Substitutions in an antibody Fv directed at a Chromatiaceae WGR domain-containing protein

The site on this WGR domain-containing protein from Chromatiaceae sets many arginines and lysines beside aromatic and aliphatic side chains. A binder must cover the nonpolar surface while compensating the charged groups for the water they lose. All structures and changes in binding described here come from computation, not measurement.

Target sequence: MGQRWINPEKARYYRVVLEQDLFGVWNLIACWGGLHSRRGGMRVTALASLDAGVAALDGIAKRRRQRGYVPMLPPPDPSAW

Starting Fv: VH: EVQLVQSGAEVKKPGSSVKVSCKASGGSFRNVAFSWVRQAPGQGLEWMGVIDPYKGTTNYAQKFQGRVTITADESTSTAYMELSSLRSEDTAVYYCAREDGDDDAVDSWGQGTLVTVSS VL: NFMLTQPHSVSESPGKTVTISCTRSSGKIGDYSFQWYQQRPGSAPTTVIFEGYFRASGVPDRFSGSIDSSSNSASLTISGLKTEDEADYYCQSDGENYKTAVFGGGTKLTVL

Modelled complex:
């Protein structure tokens, strides 16, 4: 479960994925950087439940929109990323 | 790690203006926001306004609209808050805060600037 | 206009768990950004929780945040309470236009 945004005016991207690890822990993985750069940052947040993760994704989406990001559709082939 | 250093304490007369500075050391000045928050003696935090220094876009709390001006100077990495028509009720500690536009987990707060308005 | 209502004070013993509430008077709380700040005496505030759930950098995992849409409130929970947690705690949320912010009145946490 994941979402991606870009800020076209600032040439930035932001990507978030909610996934369960091998121990059954839900993790929210956020990545960000410049659209044409290999440099970037990331943050991993462990969550108590799937429901907490879904609420967290909603909060991230609101903050991205407030900062001028627009959502992107994922590519048809994940390997194209 | 971004550090914010604010200008020193000021004593002002009613009806005058004050301009507080907030210099950022380190970090990007492009993808950030700077907010100003005040705290009267013994009182809670009060949000005043914000600037996006990249576009120069500002938003102010309605209470301060028309009296507050927030600006930023990218060449010196400094944000400013100017409050005009000062009254005794404006006596407070004024804080600046910087939000990173990429990493939501990171912010920085200045040390605060005491502004005393007395006749 | 809306308000963020917090209890004036809460107290609890070291090692116990405390919860501080913050209720939004209008607008669905889930539609707005939400933060928690800590302020120790004589110091500037620091961010504890952003977007209702996420710890700021350097914040211990005994601090957690949650949103309850049925009561239109947010909560800050501190488990394993330590004397160093004695501080004022402020919630903050967006104004209804999403361009401004409002703080709650603050909650004084005493650790006995």
């Amino acid at each position: 479960m994941g979402q991606r945004w870009i800020n076209p005016e600032k040439a930035r991207y932001y990507r978030v994925v909610l996934e369960q690890d091998l121990f059954g822990v839900w993790n929210l993985i956020a990545c960000w950087g410049g659209l044409h750069s290999r440099r970037g940052g990331m943050r991993v947040t462990a969550l108590a439940s799937l429901d907490a993760g879904v609420a967290a994704l909603d909060g991230i989406a609101k903050r991205r929109r407030q900062r001028g990001y627009v959502p992107m559709l994922p590519p048809p082939d994940p390997s194209a990323w | 790690e971004v550090q914010l250093v604010q200008s020193g304490a000021e004593v002002k007369k009613p009806g005058s203006s004050v301009k507080v500075s907030c210099k950022a050391s380190g970090g990007s000045f492009r993808n950030v926001a700077f907010s100003w928050v005040r705290q009267a003696p013994g009182q809670g935090l009060e949000w005043m306004g914000v600037i996006d220094p990249y576009k120069g876009t500002t938003n102010y709390a309605q209470k301060f609209q028309g009296r507050v001006t927030i600006t930023a100077d990218e060449s010196t990495s400094t944000a400013y808050m100017e409050l005009s028509s000062l009254r005794s009720e404006d006596t407070a500690v004024y804080y600046c805060a910087r939000e990173d536009g990429d990493d939501d987990a990171v912010d920085s707060w200045g040390q605060g600037t005491l502004v005393t308005v007395s006749s | 206009n809306f308000m963020l209502t917090q209890p004036h004070s809460v107290s609890e013993s070291p090692g116990k768990t405390v919860t501080i509430s913050c209720t939004r008077s209008s607008g669905k709380i889930g539609d707005y950004s939400f933060q928690w700040y800590q302020q120790r005496p004589g110091s500037a505030p620091t961010t504890v929780i952003f977007e209702g759930y996420f710890r700021a950098s350097g914040v211990p995992d005994r601090f957690s945040g949650s949103i309850d849409s049925s009561s239109n409130s947010a909560s800050l929970t501190i488990s394993g309470l330590k004397t160093e947690d004695e501080a004022d705690y402020y919630c903050q949320s967006d104004g209804e236009n999403y361009k401004t912010a409002v703080f709650g009145g603050g909650t004084k946490l005493t650790v006995l």

Numbering is sequential along each chain. Binder residues are marked heavy or light, and all others belong to the target. The starting Fv serves as the current lead until a variant replaces it.

(1) Heavy Y54->Q + heavy K55->S, when placed in the current lead, leaves predicted binding about where it was. In CDR-H2, heavy Y54 rests against target K10, and heavy K55 forms a salt bridge with E9. The variant cannot be placed reliably, so its contacts are unknown, but the outcome suggests that neither original side chain is essential. The pair is not carried forward.

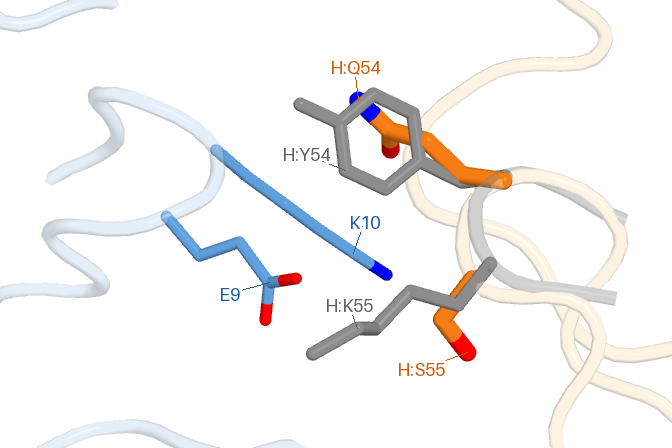
Heavy Y54->Q + heavy K55->S near target E9 and K10, with old side chains gray, new ones orange and target residues blue. Dashes in these pictures mark polar contacts in a single prediction; a bond that most other predictions lack is treated as absent in the text.

(2) Versus the current lead, the heavy A105->D variant is predicted to be the weaker binder. This CDR-H3 alanine touches target R43. An aspartate might seem a natural partner for arginine, but no dependable model shows such a pairing. The position may be too confined for a larger, strongly hydrated group. Alanine stays.

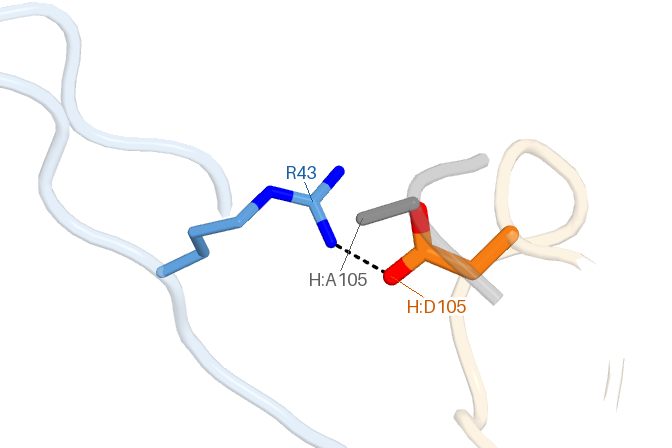
Heavy A105->D beside target R43.

(3) The computed binding outcome for light E51->Y, compared with the current lead, is a loss. The CDR-L2 glutamate lies against R63 of the target helix and forms a salt bridge with it. Tyrosine removes the charge and adds a bulky ring. Its placement is uncertain, so the two effects cannot be separated, although a poor steric fit is plausible. The lead is unchanged.

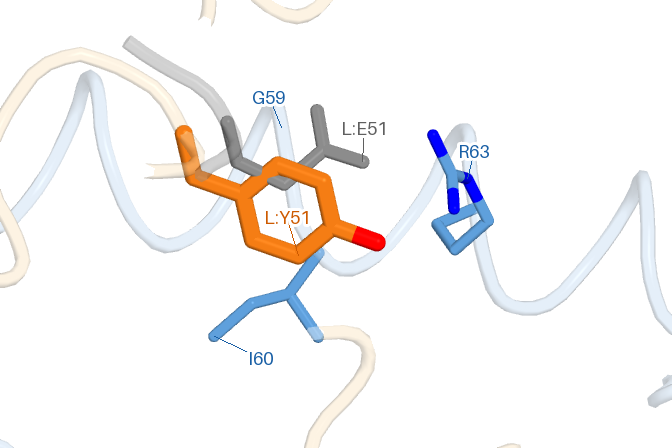
Light E51->Y with target G59, I60 and R63.

(4) Modelled binding after light F54->P is worse than that of the current lead. The CDR-L2 phenylalanine covers a largely nonpolar patch formed by target L28, T45, A56 and I60. The variant's geometry is unresolved, but proline probably cannot span this patch and may also distort the loop. Phenylalanine is kept.

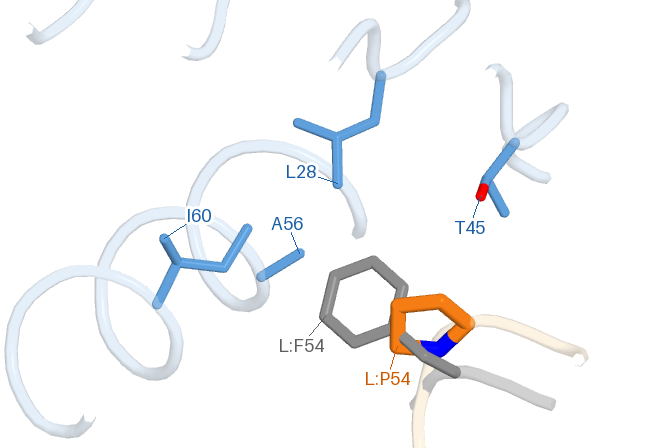
Light F54->P with target L28, T45, A56 and I60.

(5) Light S33->D + light F50->Y, introduced into the current lead, shifts predicted binding unfavorably. Light S33 in CDR-L1 only grazes target R63 and Q66, while the framework residue light F50 leans on R43. Both replacements are more polar and may be costly to bury, but no trustworthy structure supports this, and neither is tested alone. Both are set aside.

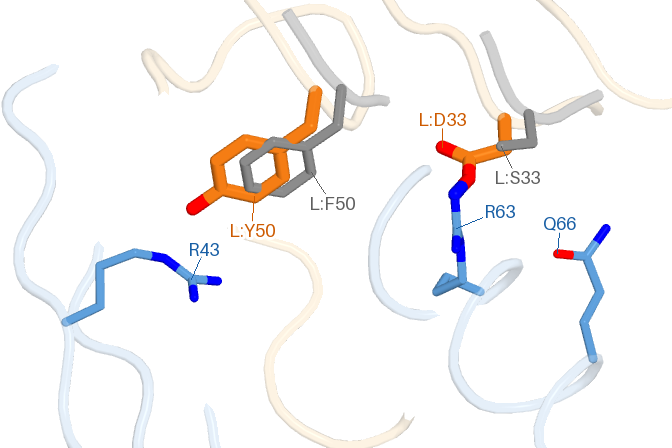
Light S33->D + light F50->Y with target R43, R63 and Q66.

(6) Against the current lead, the heavy K55->D variant is expected to bind more weakly. An acid replaces the lysine that pairs with target E9, and its new contacts are uncertain. Because serine is tolerated here in variant 1, albeit alongside another substitution, repulsion from E9 is a likelier cause than the missing salt bridge. Lysine remains.

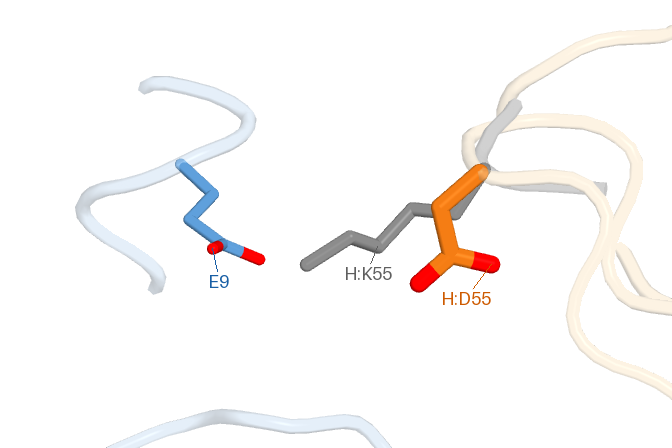
Heavy K55->D near target E9, with the variant superposed on the earlier design's pose.

(7) For heavy G101->F, the predicted outcome relative to the current lead is a gain. The backbone of this CDR-H3 residue keeps its hydrogen bonds to target R64 and R67, and the new ring lies against R67. Heavy N31 now touches R12 and light Y98 meets Q66, while heavy D100 loses its backbone hydrogen bond to R67. An aromatic face suits arginine's flat charged group and aliphatic stem, which plausibly explains the benefit. This variant becomes the current lead.

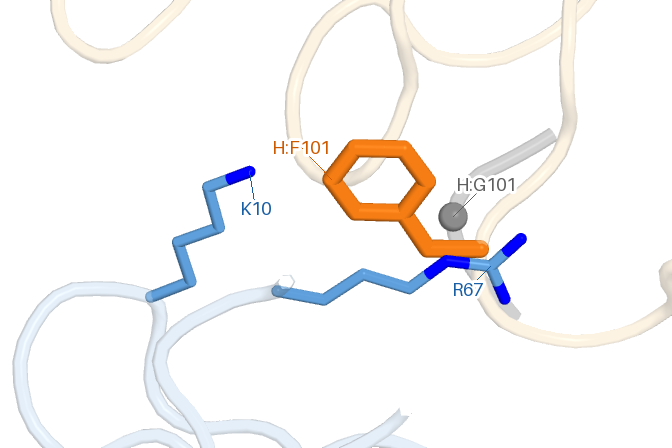
Heavy G101->F with target K10 and R67.

(8) Computed binding after heavy R30->E + heavy D104->A falls below that of the current lead. At heavy position 30 in CDR-H1, glutamate keeps the backbone hydrogen bond to target K10 but loses the arginine's side-chain contacts with it. In CDR-H3, alanine gives up the salt bridge to R67 and merely brushes R63. Removing an acid from this basic helix is a likely cost, though either substitution could contribute. Neither is retained.

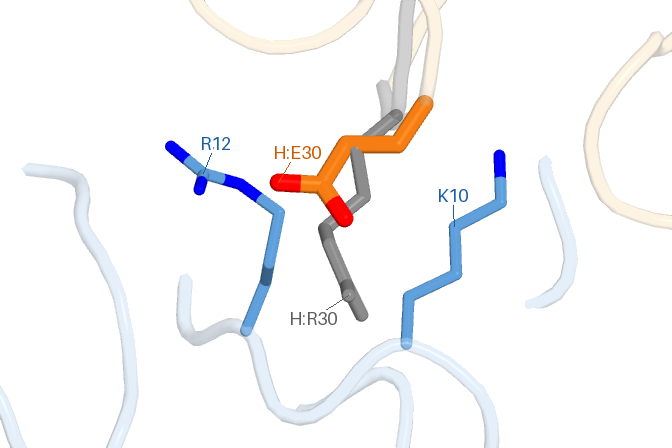
Heavy R30->E with target K10 and R12.

(9) Heavy D103->Y + light E51->Q, when placed in the current lead, favorably shifts predicted binding. Heavy Y103 keeps contact with target W32 but forgoes the salt bridge to R43. Light Q51 exchanges the salt bridge to R63 for a hydrogen bond to Y14. Nearby, light F50 reaches W32, light D31 meets K62, the backbone hydrogen bond of light G30 moves from K62 to R63, and light F54 leaves A56. Aromatic contact around W32 may outweigh the lost ion pairs, and glutamine, close to glutamate in size, may fit where tyrosine does not. The credit cannot be divided, and both substitutions enter the current lead.

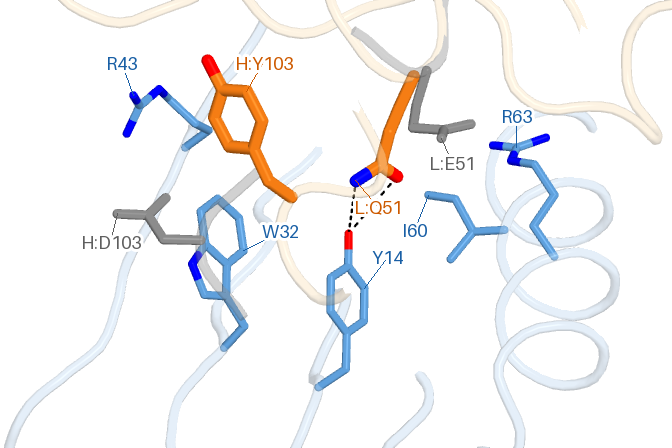
Heavy D103->Y + light E51->Q with target Y14, W32, R43 and R63, the old binder superposed on the new pose.

(10) Versus the current lead, the light N97->G variant is predicted to be by far the stronger binder. The CDR-L3 asparagine has no persistent target contact, and glycine scarcely reaches Q66, so direct contacts do not explain the result. Elsewhere, heavy N31 gains a hydrogen bond to Y69, heavy D104 settles against R64 and the light Y32 backbone bonds to R63, while light Q51 releases Y14. Glycine may permit a loop conformation that seats the whole Fv better. The variant becomes the current lead.

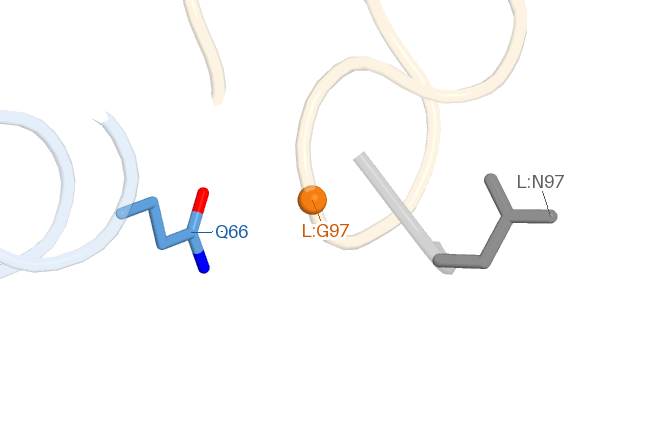
Light N97->G near target Q66, with the old binder superposed on the new pose.

(11) The modelled outcome for heavy D102->E + heavy D104->S, with the current lead as reference, is a large loss. Heavy D102 forms a salt bridge with target R12, touches W32 and hydrogen-bonds to Y69, while heavy D104 pairs with R64 and R67. No reliable arrangement emerges for the variant. Glutamate keeps the charge but may overreach, and serine cannot balance the arginines, so either could be responsible. Both aspartates stay.

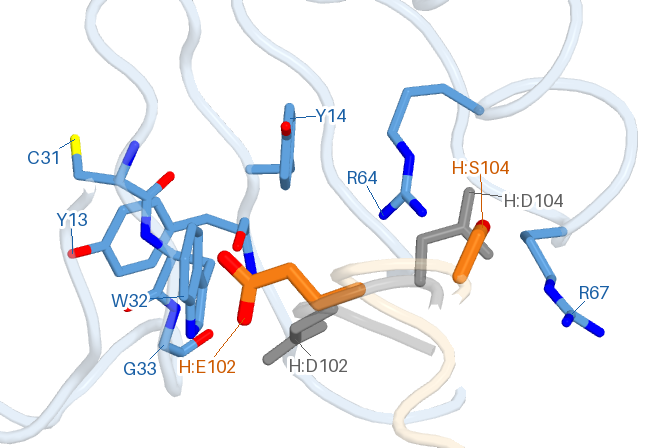
Heavy D102->E + heavy D104->S, superposed on the earlier design's pose, with target Y14, W32, R64 and R67.

(12) Predicted binding after heavy R30->K is on par with that of the current lead. Lysine loses the arginine's hydrogen bond to the target E9 backbone, but keeps its own backbone bond to K10 and rests against that residue. The two long, basic side chains appear roughly interchangeable here, and the lead keeps arginine.

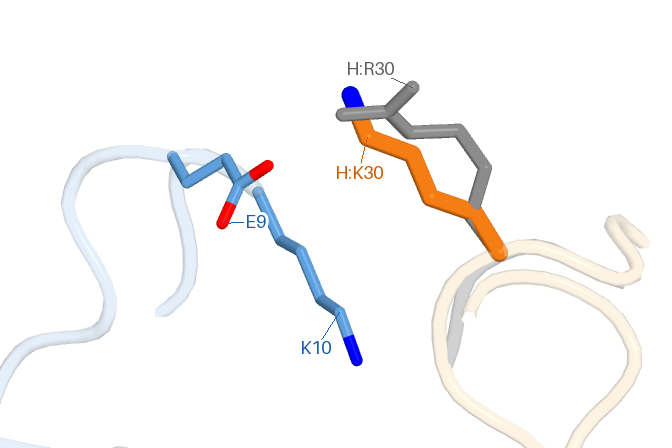
Heavy R30->K with target E9 and K10.

(13) Heavy D104->A + light G97->V, placed in the current lead, shifts computed binding sharply for the worse. Alanine touches target R67 but forfeits the salt bridges to R64 and R67, and valine finds no lasting contact. Heavy R30 loses E9 and heavy N31 loses K10 and Y69, although heavy K55 pairs with E9 and heavy F101 reaches N7 and K10. Lost charge pairing and a stiffer CDR-L3 may both contribute, consistent with variants 8 and 10. The pair is dropped.

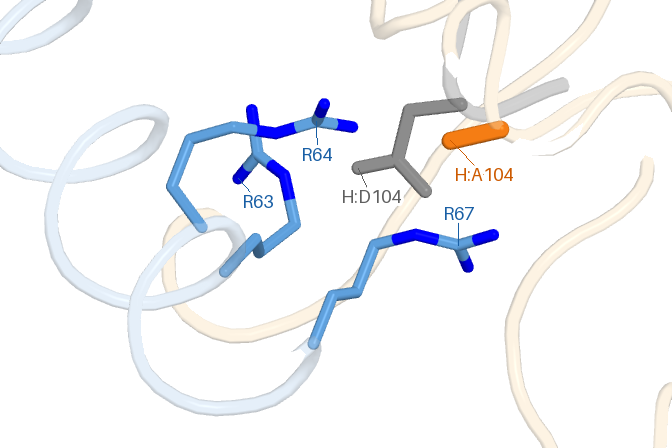
Heavy D104->A with target R63, R64 and R67.

(14) Compared with the current lead, the heavy N31->F variant is expected to be the weaker binder. The CDR-H1 asparagine touches target K10 and hydrogen-bonds to Y69. Phenylalanine contacts K10 and R12 but cannot make that bond, and neighboring heavy R30 loses its bond to the E9 backbone. Added nonpolar contact apparently fails to repay these polar interactions. Asparagine is retained.

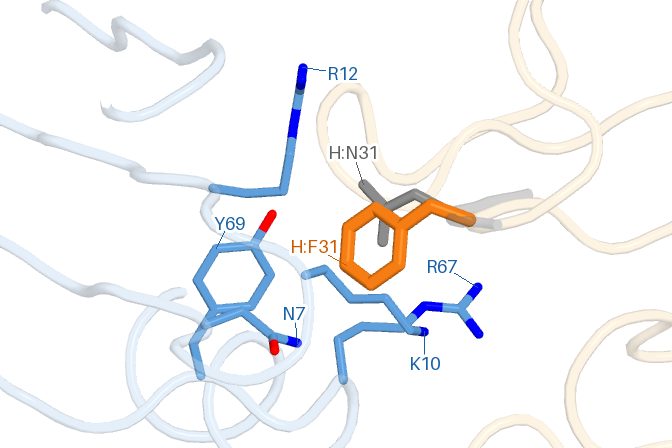
Heavy N31->F with target K10, R12 and Y69.

(15) For heavy D104->W + light D31->E, the predicted outcome against the current lead is a large loss. Heavy D104 pairs with target R64 and R67, and light D31 in CDR-L1 pairs with K62. The variant's contacts cannot be assigned with confidence. A bulky, neutral indole is the more drastic change and the likelier cause, but the longer light-chain acid is not tested separately. The lead stands.

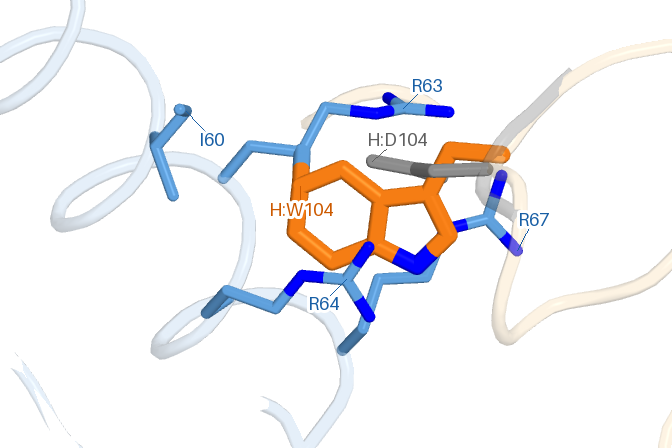
Heavy D104->W with target I60, R63, R64 and R67.

(16) Modelled binding after heavy D102->W + light F50->T is far worse than that of the current lead. Tryptophan lies against target R12 and W32 and bonds to R64 through its backbone, but lacks the R12 salt bridge and Y69 hydrogen bond. Threonine loses the phenylalanine's hold on W32 and R43. Heavy R30 and heavy N31 also lose hydrogen bonds. New salt bridges from heavy D52 to K10 and heavy K55 to E9, and closer contact of heavy D104 with R67, apparently do not compensate. Either substitution could account for the loss, and neither is kept.

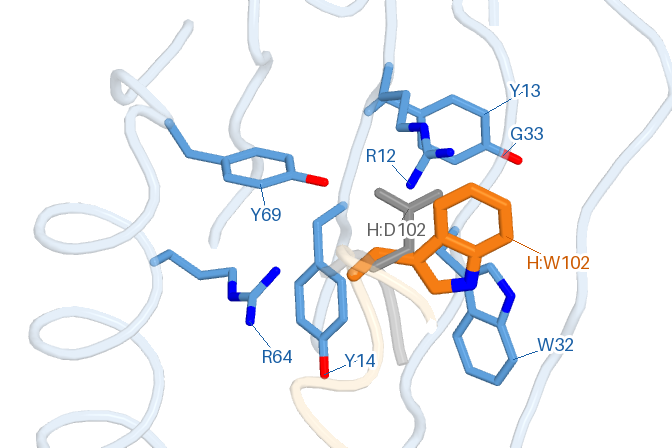
Heavy D102->W with target R12, W32, R64 and Y69.

The best design overall is variant 10, which carries heavy G101->F + heavy D103->Y + light E51->Q + light N97->G. It is predicted to bind far better than the starting Fv, and its interface is modelled with confidence.

Final Fv: VH: EVQLVQSGAEVKKPGSSVKVSCKASGGSFRNVAFSWVRQAPGQGLEWMGVIDPYKGTTNYAQKFQGRVTITADESTSTAYMELSSLRSEDTAVYYCAREDFDYDAVDSWGQGTLVTVSS VL: NFMLTQPHSVSESPGKTVTISCTRSSGKIGDYSFQWYQQRPGSAPTTVIFQGYFRASGVPDRFSGSIDSSSNSASLTISGLKTEDEADYYCQSDGEGYKTAVFGGGTKLTVL

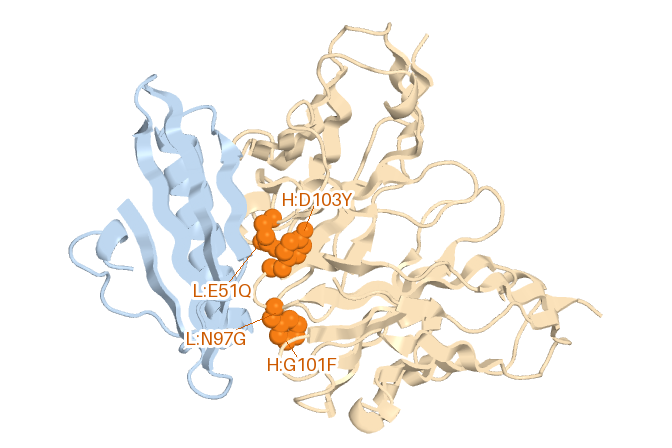
The final complex, with the target pale blue, the binder pale orange and side chains that differ from the start as orange spheres.

For this target, the predictions favor precisely placed short acids flanked by aromatic rings. CDR-H3 forms the center, with heavy D102 against target R12 and Y69, heavy D104 against R64 and R67, and heavy E99 against R67. Every variant altering either aspartate fares worse, although each carries a second substitution. Rings are favored at heavy 101 against R67, at heavy 103 and light 50 around W32, and at light 54 over L28 and T45. Around this core, the models favor a small hydrogen-bonding residue at heavy 31 and glycine at light 97, and accept glutamine at light 51 and either arginine or lysine at heavy 30. They disfavor large rings at heavy 31 or light 51, proline at light 54, and new acids at heavy 55 or heavy 105, despite the basic character of the site.